Student: The target is an exosome protein from an unclassified Nitrosopumilus, possibly just one domain of it: MNVVLEIGTKNYLDDLLCIKKHLSHMETLVGCHASYTLSEPSSKFGWTFFKLEFKSNLQISISEKFSDTLLKYQLNDESQTFAKFMGDYFLSRGCNVKINPVN

The starting binder is a nanobody: QVQLQESGGGVVGPGGSLRLACAFSGRTVSEFSVAWFRQTPGEERDFVAAILGTAGFLSYGDFVEGRFTITRDNAKNTVNLQMNFLKPEDTADYYCAAEDLEDDDPDARYWGQGTQVTVSS

Structure prediction before any mutation:
């Protein structure tokens, strides 16, 4: 089952470029290629939303590479833990987005 | 069609609490991003709080300062606003609004009829 995260932003174009850039960097780091998809955006109450879907190979490779960091979150829910990590990763790279798991 | 009805408004002293509810009928609350606004006479509606997107992202107006909590209750088909540490400046008509997650029309917003909150000093 692929992991799906919903991303919320008030600066869609800038944040989309930021997300794409740093997903590309992440794929290079873990040895994956073309292993994610991004949905069309939708806007509600001044926020824009889109979904980021990770293929299993990418999600697993990220989780293995950053296993020590993921253990520090200790959220007991793997989807919430992964979403928290990806949110912190994007924030540390300047992508000011909100991220939550859909599934 | 969807209809929204607010409840829970009233009169409270400074520092008090109120819990507002926005009840959905016709459709389920999970189909929508939902927000609370407030309005004083002669002014535009101010954004208070929202629960957004499929995943339920939360957003709060700056004046909330951690005092209000928005929640969604799928079982009761409501969105609730818990309002704590109320101040006289929180006195307003409070409205809930909903925008369909599957409809990209920016003008397709549904409104409730409002509930009055009065914080008397």
């Amino acid at each position: 089952m692929n992991v799906v995260l919903e991303i919320g932003t008030k600066n869609y174009l800038d944040d989309l470029l930021c997300i794409k850039k740093h997903l590309s960097h992440m794929e290079t780091l873990v040895g994956c290629h073309a292993s994610y998809t991004l949905s069309e955006p939708s806007s509600k109450f001044g926020w824009t939303f889109f979904k980021l879907e990770f293929k299993s190979n990418l999600q697993i490779s990220i989780s293995e590479k950053f296993s020590d960091t993921l253990l520090k979150y200790q959220l007991n829910d793997e989807s919430q833990t992964f979403a928290k990590f990806m949110g912190d990763y994007f924030l540390s790279r300047g992508c000011n987005v909100k991220i939550n798991p859909v599934n | 069609q969807v209809q929204l009805q607010e409840s829970g408004g009233g009169v409270v002293g400074p520092g008090g609490s109120l819990r507002l509810a926005c009840a959905f009928s016709g459709r389920t609350v999970s189909e929508f991003s939902v927000a609370w606004f407030r309005q004083t006479p002669g002014e535009e509606r101010d954004f208070v709080a929202a629960i957004l997107g499929t995943a339920g992202f939360l957003s709060y107006g700056d004046f909330v300062e951690g005092r209000f909590t928005i929640t969604r209750d799928n079982a009761k088909n409501t969105v609730n606003l818990q309002m704590n540490f109320l101040k006289p400046e929180d006195t307003a008509d409070y409205y809930c609004a909903a925008e369909d997650l599957e409809d990209d029309d920016p003008d397709a917003r549904y409104w409730g009829q409002g509930t009055q909150v009065t914080v008397s000093s």

How does it sit?

Tutor: Every structure and binding change here is a computed prediction rather than an observation. Numbering runs sequentially along each chain, without an antibody scheme.

The target's Phe45, on a loop, lies against the binder's Ser33, Ala35, Phe37, Leu52, Ala97, Glu99 and Arg109. The binder's CDR2 covers neighbouring strands, including target Glu6, Trp47 and Phe49, while its CDR3 backbone hydrogen-bonds to target Lys44. This design is the baseline until a trial improves on it.

Student: What happens with tyrosine in place of Val34 and phenylalanine in place of Ala35, in the binder's CDR1?

Tutor: Predicted binding is much weaker, with no reliable pose. Val34 grazes target Phe45 and Ala35 rests against it. There may be no room for added rings, though either substitution could be responsible.

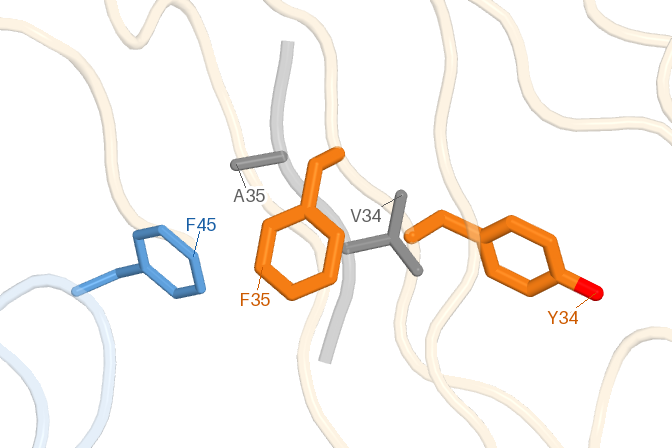
Tyr34 and Phe35 near target Phe45, with old side chains gray, new ones orange and target residues blue. These views use one predicted model apiece and draw its polar contacts as dashes; a bond that most other predictions lack is treated as absent in the text.

Student: And valine in place of Gly53 with methionine in place of Phe57, in CDR2?

Tutor: Predicted affinity is about the same, so the baseline stays. Valine presses on target Glu6 and Phe49, which glycine only brushes. Methionine keeps much of the ring's footprint but misses target Ile7, Gly8 and Ile99, and backbone hydrogen bonds from binder Thr54 and Ala55 to Glu6 disappear. Gains and losses may cancel.

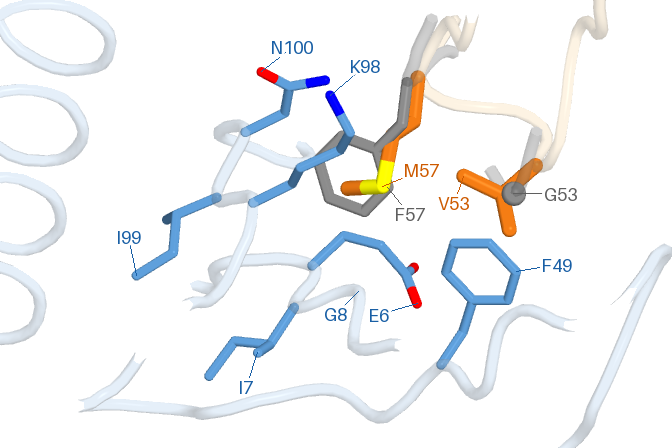
Val53 and Met57 with target Glu6, Phe49, Lys98 and Asn100.

Student: What about phenylalanine in place of Ser59, also in CDR2?

Tutor: It comes out ahead in the prediction and becomes the baseline. Serine touches only target Trp47, while the ring also reaches Lys98. An aromatic face plausibly suits both the indole and the lysine's hydrocarbon stem. Binder Thr54 now leans on target Lys51, and the Ala55 backbone bonds to target Asn100, although Phe57 leaves target Gly8.

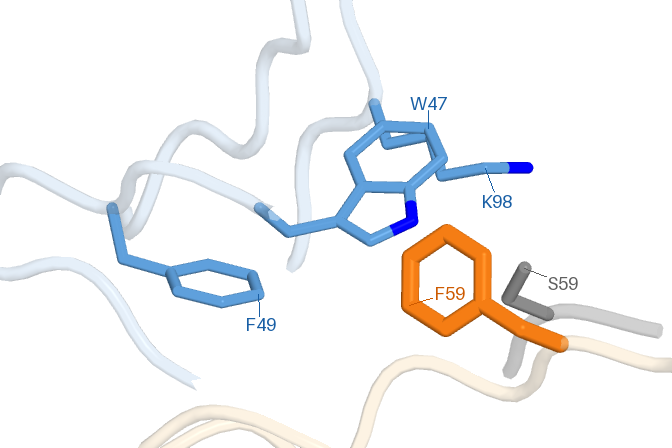
Phe59 with target Trp47, Phe49 and Lys98.

Student: In CDR3, what do tyrosine in place of Glu99 and tyrosine in place of Leu101 do?

Tutor: Predicted affinity decreases sharply, and no pose is dependable. Glu99 lies against target Lys44 and Phe45 and bonds to the latter's backbone, while Leu101 skims target Ser42 and Lys44. The rings may crowd this edge, but their effects cannot be separated.

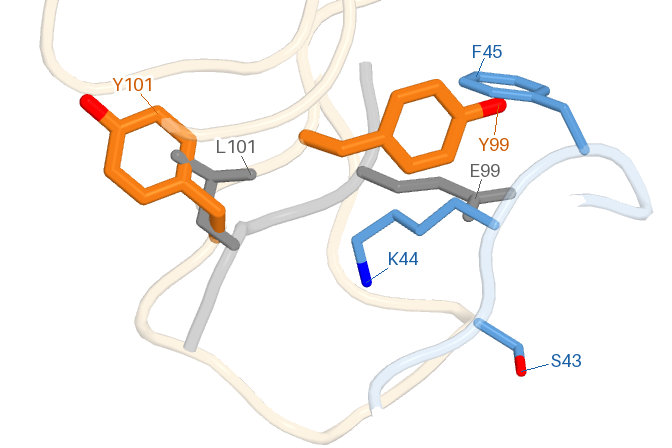
Tyr99 and Tyr101 with target Ser43, Lys44 and Phe45.

Student: How about glutamine in place of Ala35 and glutamine in place of Phe57?

Tutor: That pair is far inferior by the score, with no trustworthy pose. Ala35 meets target Phe45, and Phe57 spreads across target Phe49, Ile99 and their neighbours. Polar amides probably make poor replacements for such nonpolar packing.

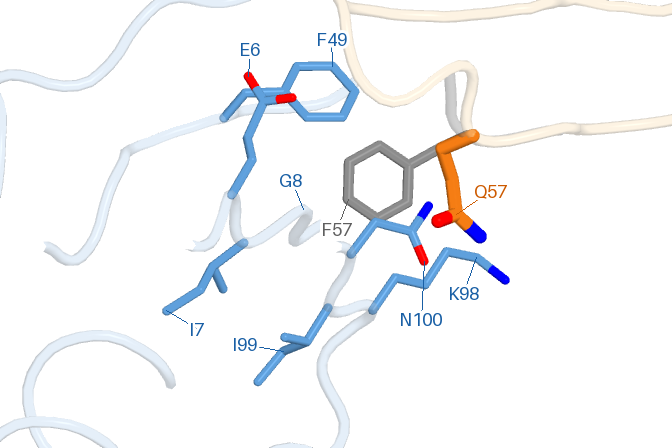
Gln57, laid onto the earlier pose, with target Glu6, Phe49 and Ile99.

Student: What follows from histidine in place of Thr54 and methionine in place of Glu99?

Tutor: Predicted binding is stronger, and both are carried forward. Histidine keeps the backbone bond to target Glu6 and the packing on Lys51, but trades a hydrogen bond to Lys51 for another to Glu6. Methionine still lies against target Lys44 and Phe45, without glutamate's bond to the backbone, and binder Ala55 loses its bond to target Asn100. Histidine may suit the acid, and methionine the aromatic ring, but neither can take the credit alone.

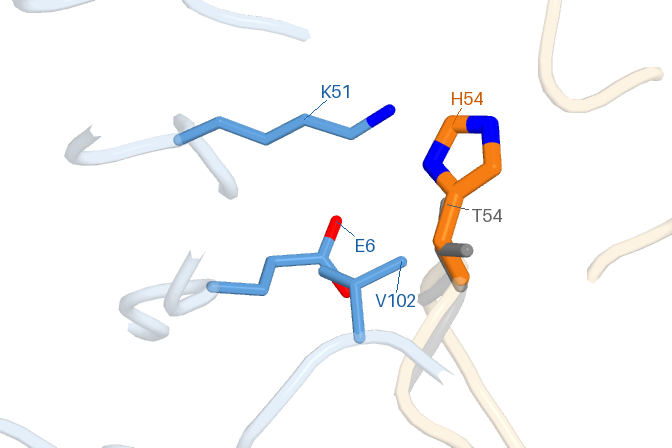
His54 with target Glu6, Lys51 and Val102.

Student: And tryptophan in place of Phe59, with threonine in place of CDR3's Asp104?

Tutor: This falls far behind in the prediction. In the baseline, Phe59 now touches target Trp47, Phe49 and Lys98. Tryptophan misses Phe49, and threonine gives up aspartate's faint contact with target Pro41 and Ser42. Binder Phe57 gains target Ile7, and the Leu58 backbone bonds to Lys98, without compensating. The larger ring may fit badly, though threonine could also matter.

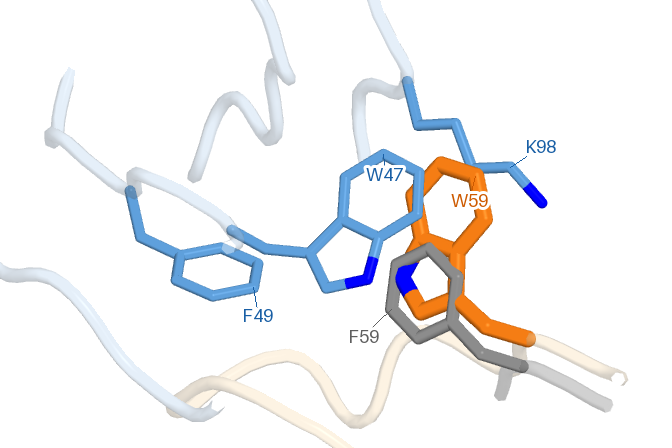
Trp59 with target Trp47, Phe49 and Lys98.

Student: What does leucine in place of Phe59 do by itself?

Tutor: Predicted affinity decreases. Leucine keeps target Trp47 and Lys98 but loses Phe49. Being hydrophobic seems insufficient here, and the reach of a flat ring probably counts.

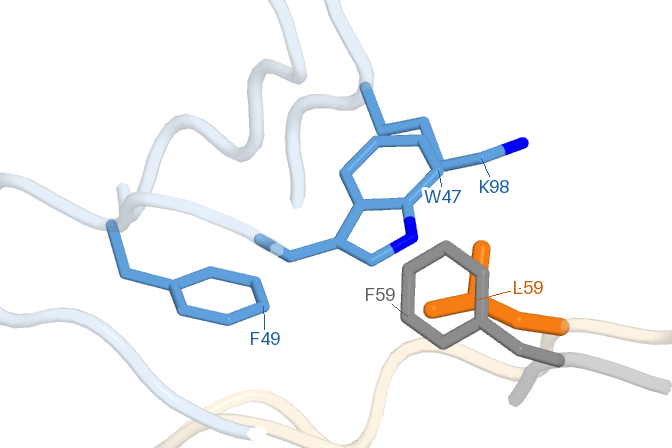
Leu59 with target Trp47, Phe49 and Lys98.

Student: What about tyrosine in place of Ser33 in CDR1, with glutamine in place of Leu52 in CDR2?

Tutor: Predicted binding is far weaker, and the pose is uncertain. Little Ser33 sits against target Lys44 and Phe45, while Leu52 nestles among target Phe45, Trp47 and Phe49. Crowding at the first site or polarity at the second could explain it.

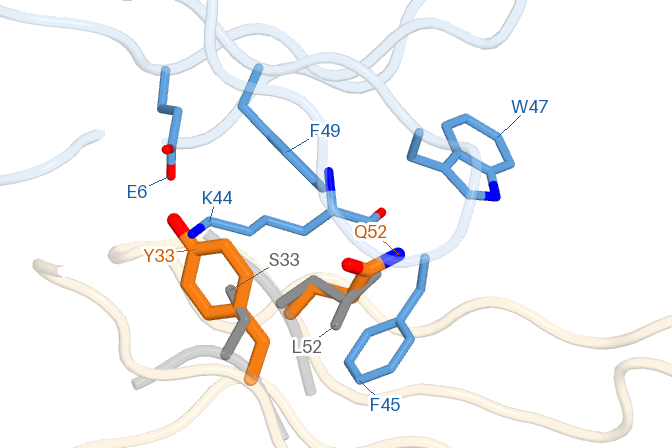
Tyr33 and Gln52 with target Lys44, Phe45, Trp47 and Phe49.

Student: And serine in place of Pro106, in CDR3?

Tutor: It is much inferior by the score. Proline only grazes target Ser43, whereas serine makes backbone hydrogen bonds with target Phe45 and Gly46, and the pose shifts. Other contacts form too, but binder Ser33 leaves target Lys44, Leu52 leaves Trp47, and His54 loses its backbone bond to Glu6. Proline's rigidity may hold the loop in a shape that serves the whole interface.

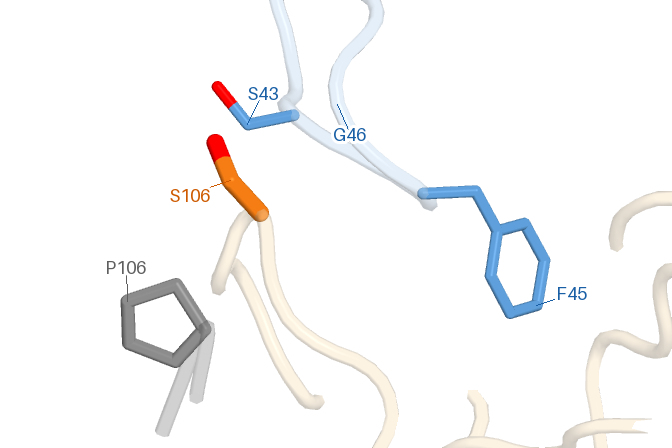
Ser106 with target Ser43, Phe45 and Gly46, the old binder laid onto the new pose.

Student: How do proline in place of Gly53 and serine in place of CDR3's Ala98 fare?

Tutor: They come out far behind in the prediction, without a credible pose. Gly53 lightly touches target Glu6 and Phe49, as Ala98 does Phe45. Such slight contacts explain little. Proline might distort CDR2, but that is conjecture.

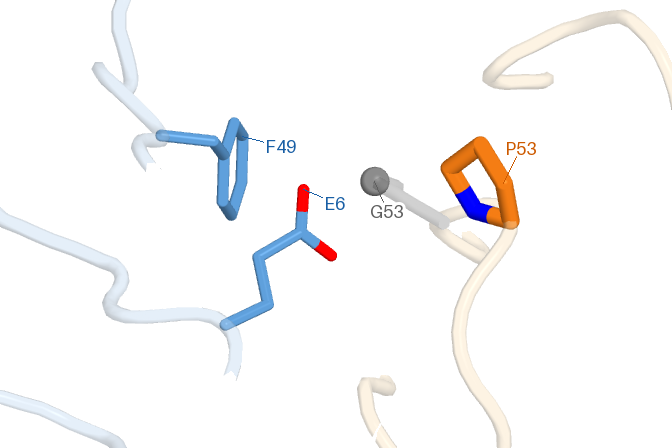
Pro53, laid onto the earlier pose, with target Glu6 and Phe49.

Student: What about alanine in place of Val29 in CDR1, with asparagine in place of Gly56 in CDR2?

Tutor: Predicted affinity increases, and the pair joins the baseline. Position 29 has no lasting target contact either way, and Asn56 only brushes target Asn100, where glycine has no steady contact. However, the binder's Ala55 backbone bonds to Asn100 again, and Phe57 regains target Ile7. The benefit may come indirectly through loop shape, from either substitution or both.

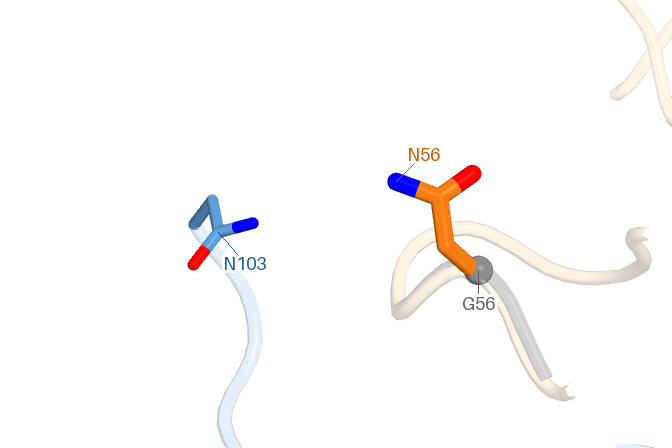
Asn56 with target Asn103.

Student: And isoleucine in place of Leu52?

Tutor: Predicted binding is much weaker. Isoleucine keeps target Phe45 and Phe49 and picks up Lys44, but loses Trp47. Since the two residues are isomers, shape is the likely cause: branching nearer the backbone seems to fit this aromatic cluster poorly.

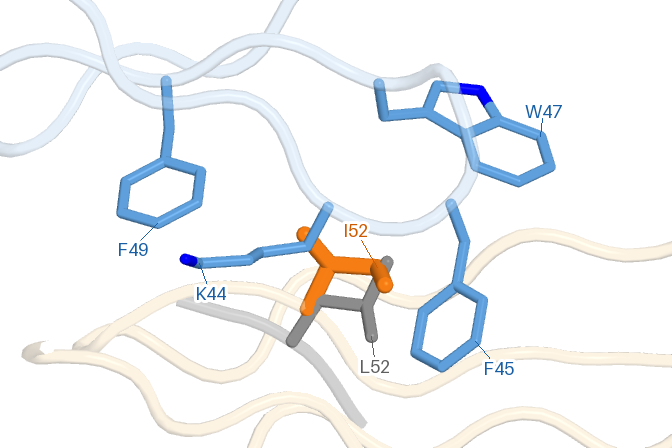
Ile52 with target Lys44, Phe45, Trp47 and Phe49.

Student: What does isoleucine in place of Ala98 do?

Tutor: Predicted affinity drops steeply, leaving no reliable pose. Alanine scarcely meets target Phe45, so lost contact is an unlikely explanation. A larger side chain may disturb the base of CDR3.

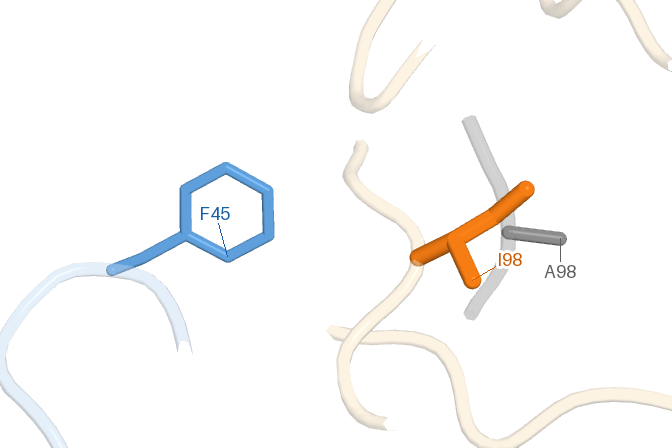
Ile98 with target Phe45.

Student: What happens with serine in place of Phe59, restoring the starting residue?

Tutor: It is inferior by the score. Serine keeps target Trp47 but reaches neither Phe49 nor Lys98, and the binder's framework Phe47 also loses its contact with Trp47. This supports the idea that the ring ties that patch together.

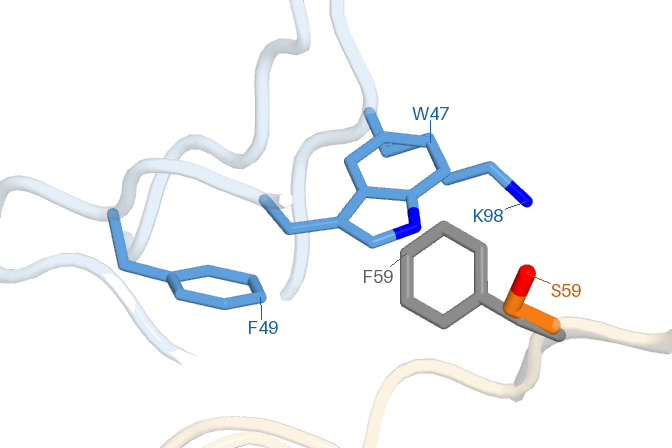
Ser59 with target Trp47, Phe49 and Lys98.

Student: How about tyrosine in place of Leu52, with alanine in place of CDR3's Asp103?

Tutor: The pair lands far behind in the prediction, with no dependable pose. Tyrosine may overfill leucine's space among the target's aromatic rings. Asp103 bonds to target Lys44 through its backbone, which alanine could also do, though losing the charge might matter.

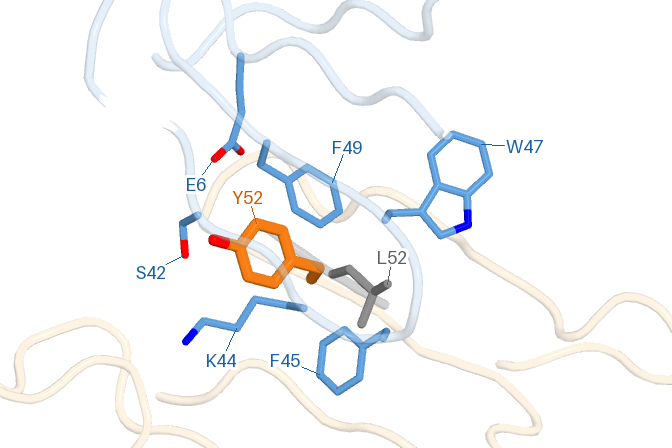
Tyr52 with target Phe45, Trp47, Phe49 and nearby residues.

Student: And tyrosine in place of Leu52 with leucine in place of Met99?

Tutor: Predicted binding is again far weaker, and no pose is convincing. Branched leucine may not reproduce methionine's flexible fit against target Lys44 and Phe45. Tyr52 is common to this trial and the previous one, which makes it a suspect, although it never appears alone.

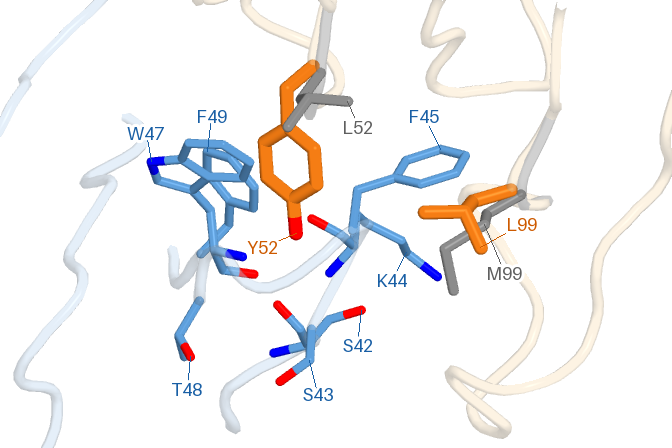
Tyr52 and Leu99, laid onto the earlier pose, with target Lys44, Phe45, Trp47 and Phe49.

Student: What about glutamate in place of Ser33 and leucine in place of Phe57?

Tutor: Predicted affinity decreases greatly, with the pose unresolved. Glutamate could in principle pair with target Lys44, but it brings bulk and charge to serine's spot beside Phe45. Leucine may cover less of the strand surface than Phe57 does. Either could account for the loss.

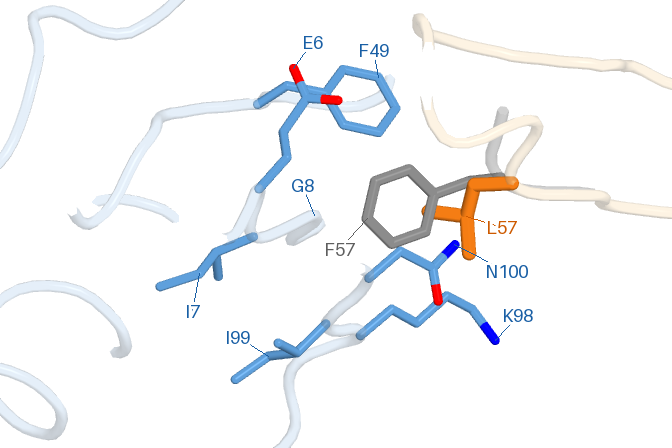
Leu57, laid onto the earlier pose, with target Glu6, Phe49, Lys98 and Asn100.

Student: Which design is best overall?

Tutor: The one carrying Ala29, His54, Asn56, Phe59 and Met99. Its predicted binding is much stronger than the starting design's, and its interface is modelled with confidence: QVQLQESGGGVVGPGGSLRLACAFSGRTASEFSVAWFRQTPGEERDFVAAILGHANFLFYGDFVEGRFTITRDNAKNTVNLQMNFLKPEDTADYYCAAMDLEDDDPDARYWGQGTQVTVSS

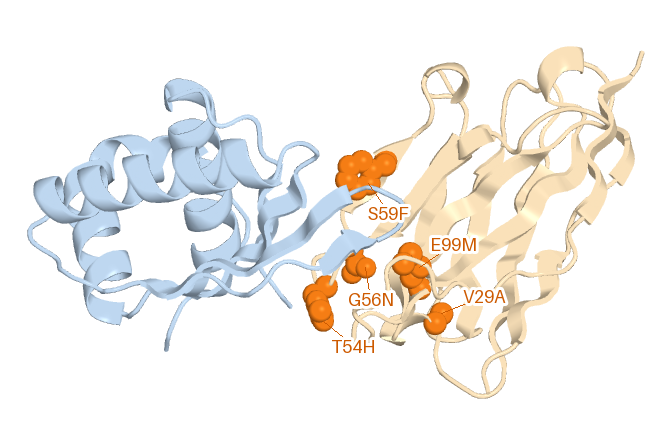
The final complex, with the target pale blue, the binder pale orange and side chains differing from the start as orange spheres.

Student: So what does this target want from a binder?

Tutor: The predictions favor a close, largely nonpolar fit around the target's Phe45, Trp47 and Phe49. The clearest preferences in the binder are leucine at 52 and phenylalanine at 59, along with Pro106 and a small Ala98, which probably support CDR3's shape.

Evidence from paired substitutions is less certain. It favors small residues at 33 and 35, flexible methionine at 99, and a broad nonpolar side chain at 57, where phenylalanine stays and methionine seems tolerated. Around this core, the best design has His54 and Ala55 hydrogen-bonding to target Glu6, and its CDR3 backbone holding target Lys44.

The predictions argue against adding bulk beside Phe45, putting polar groups into the aromatic contacts, or loosening CDR3, even when that brings new hydrogen bonds.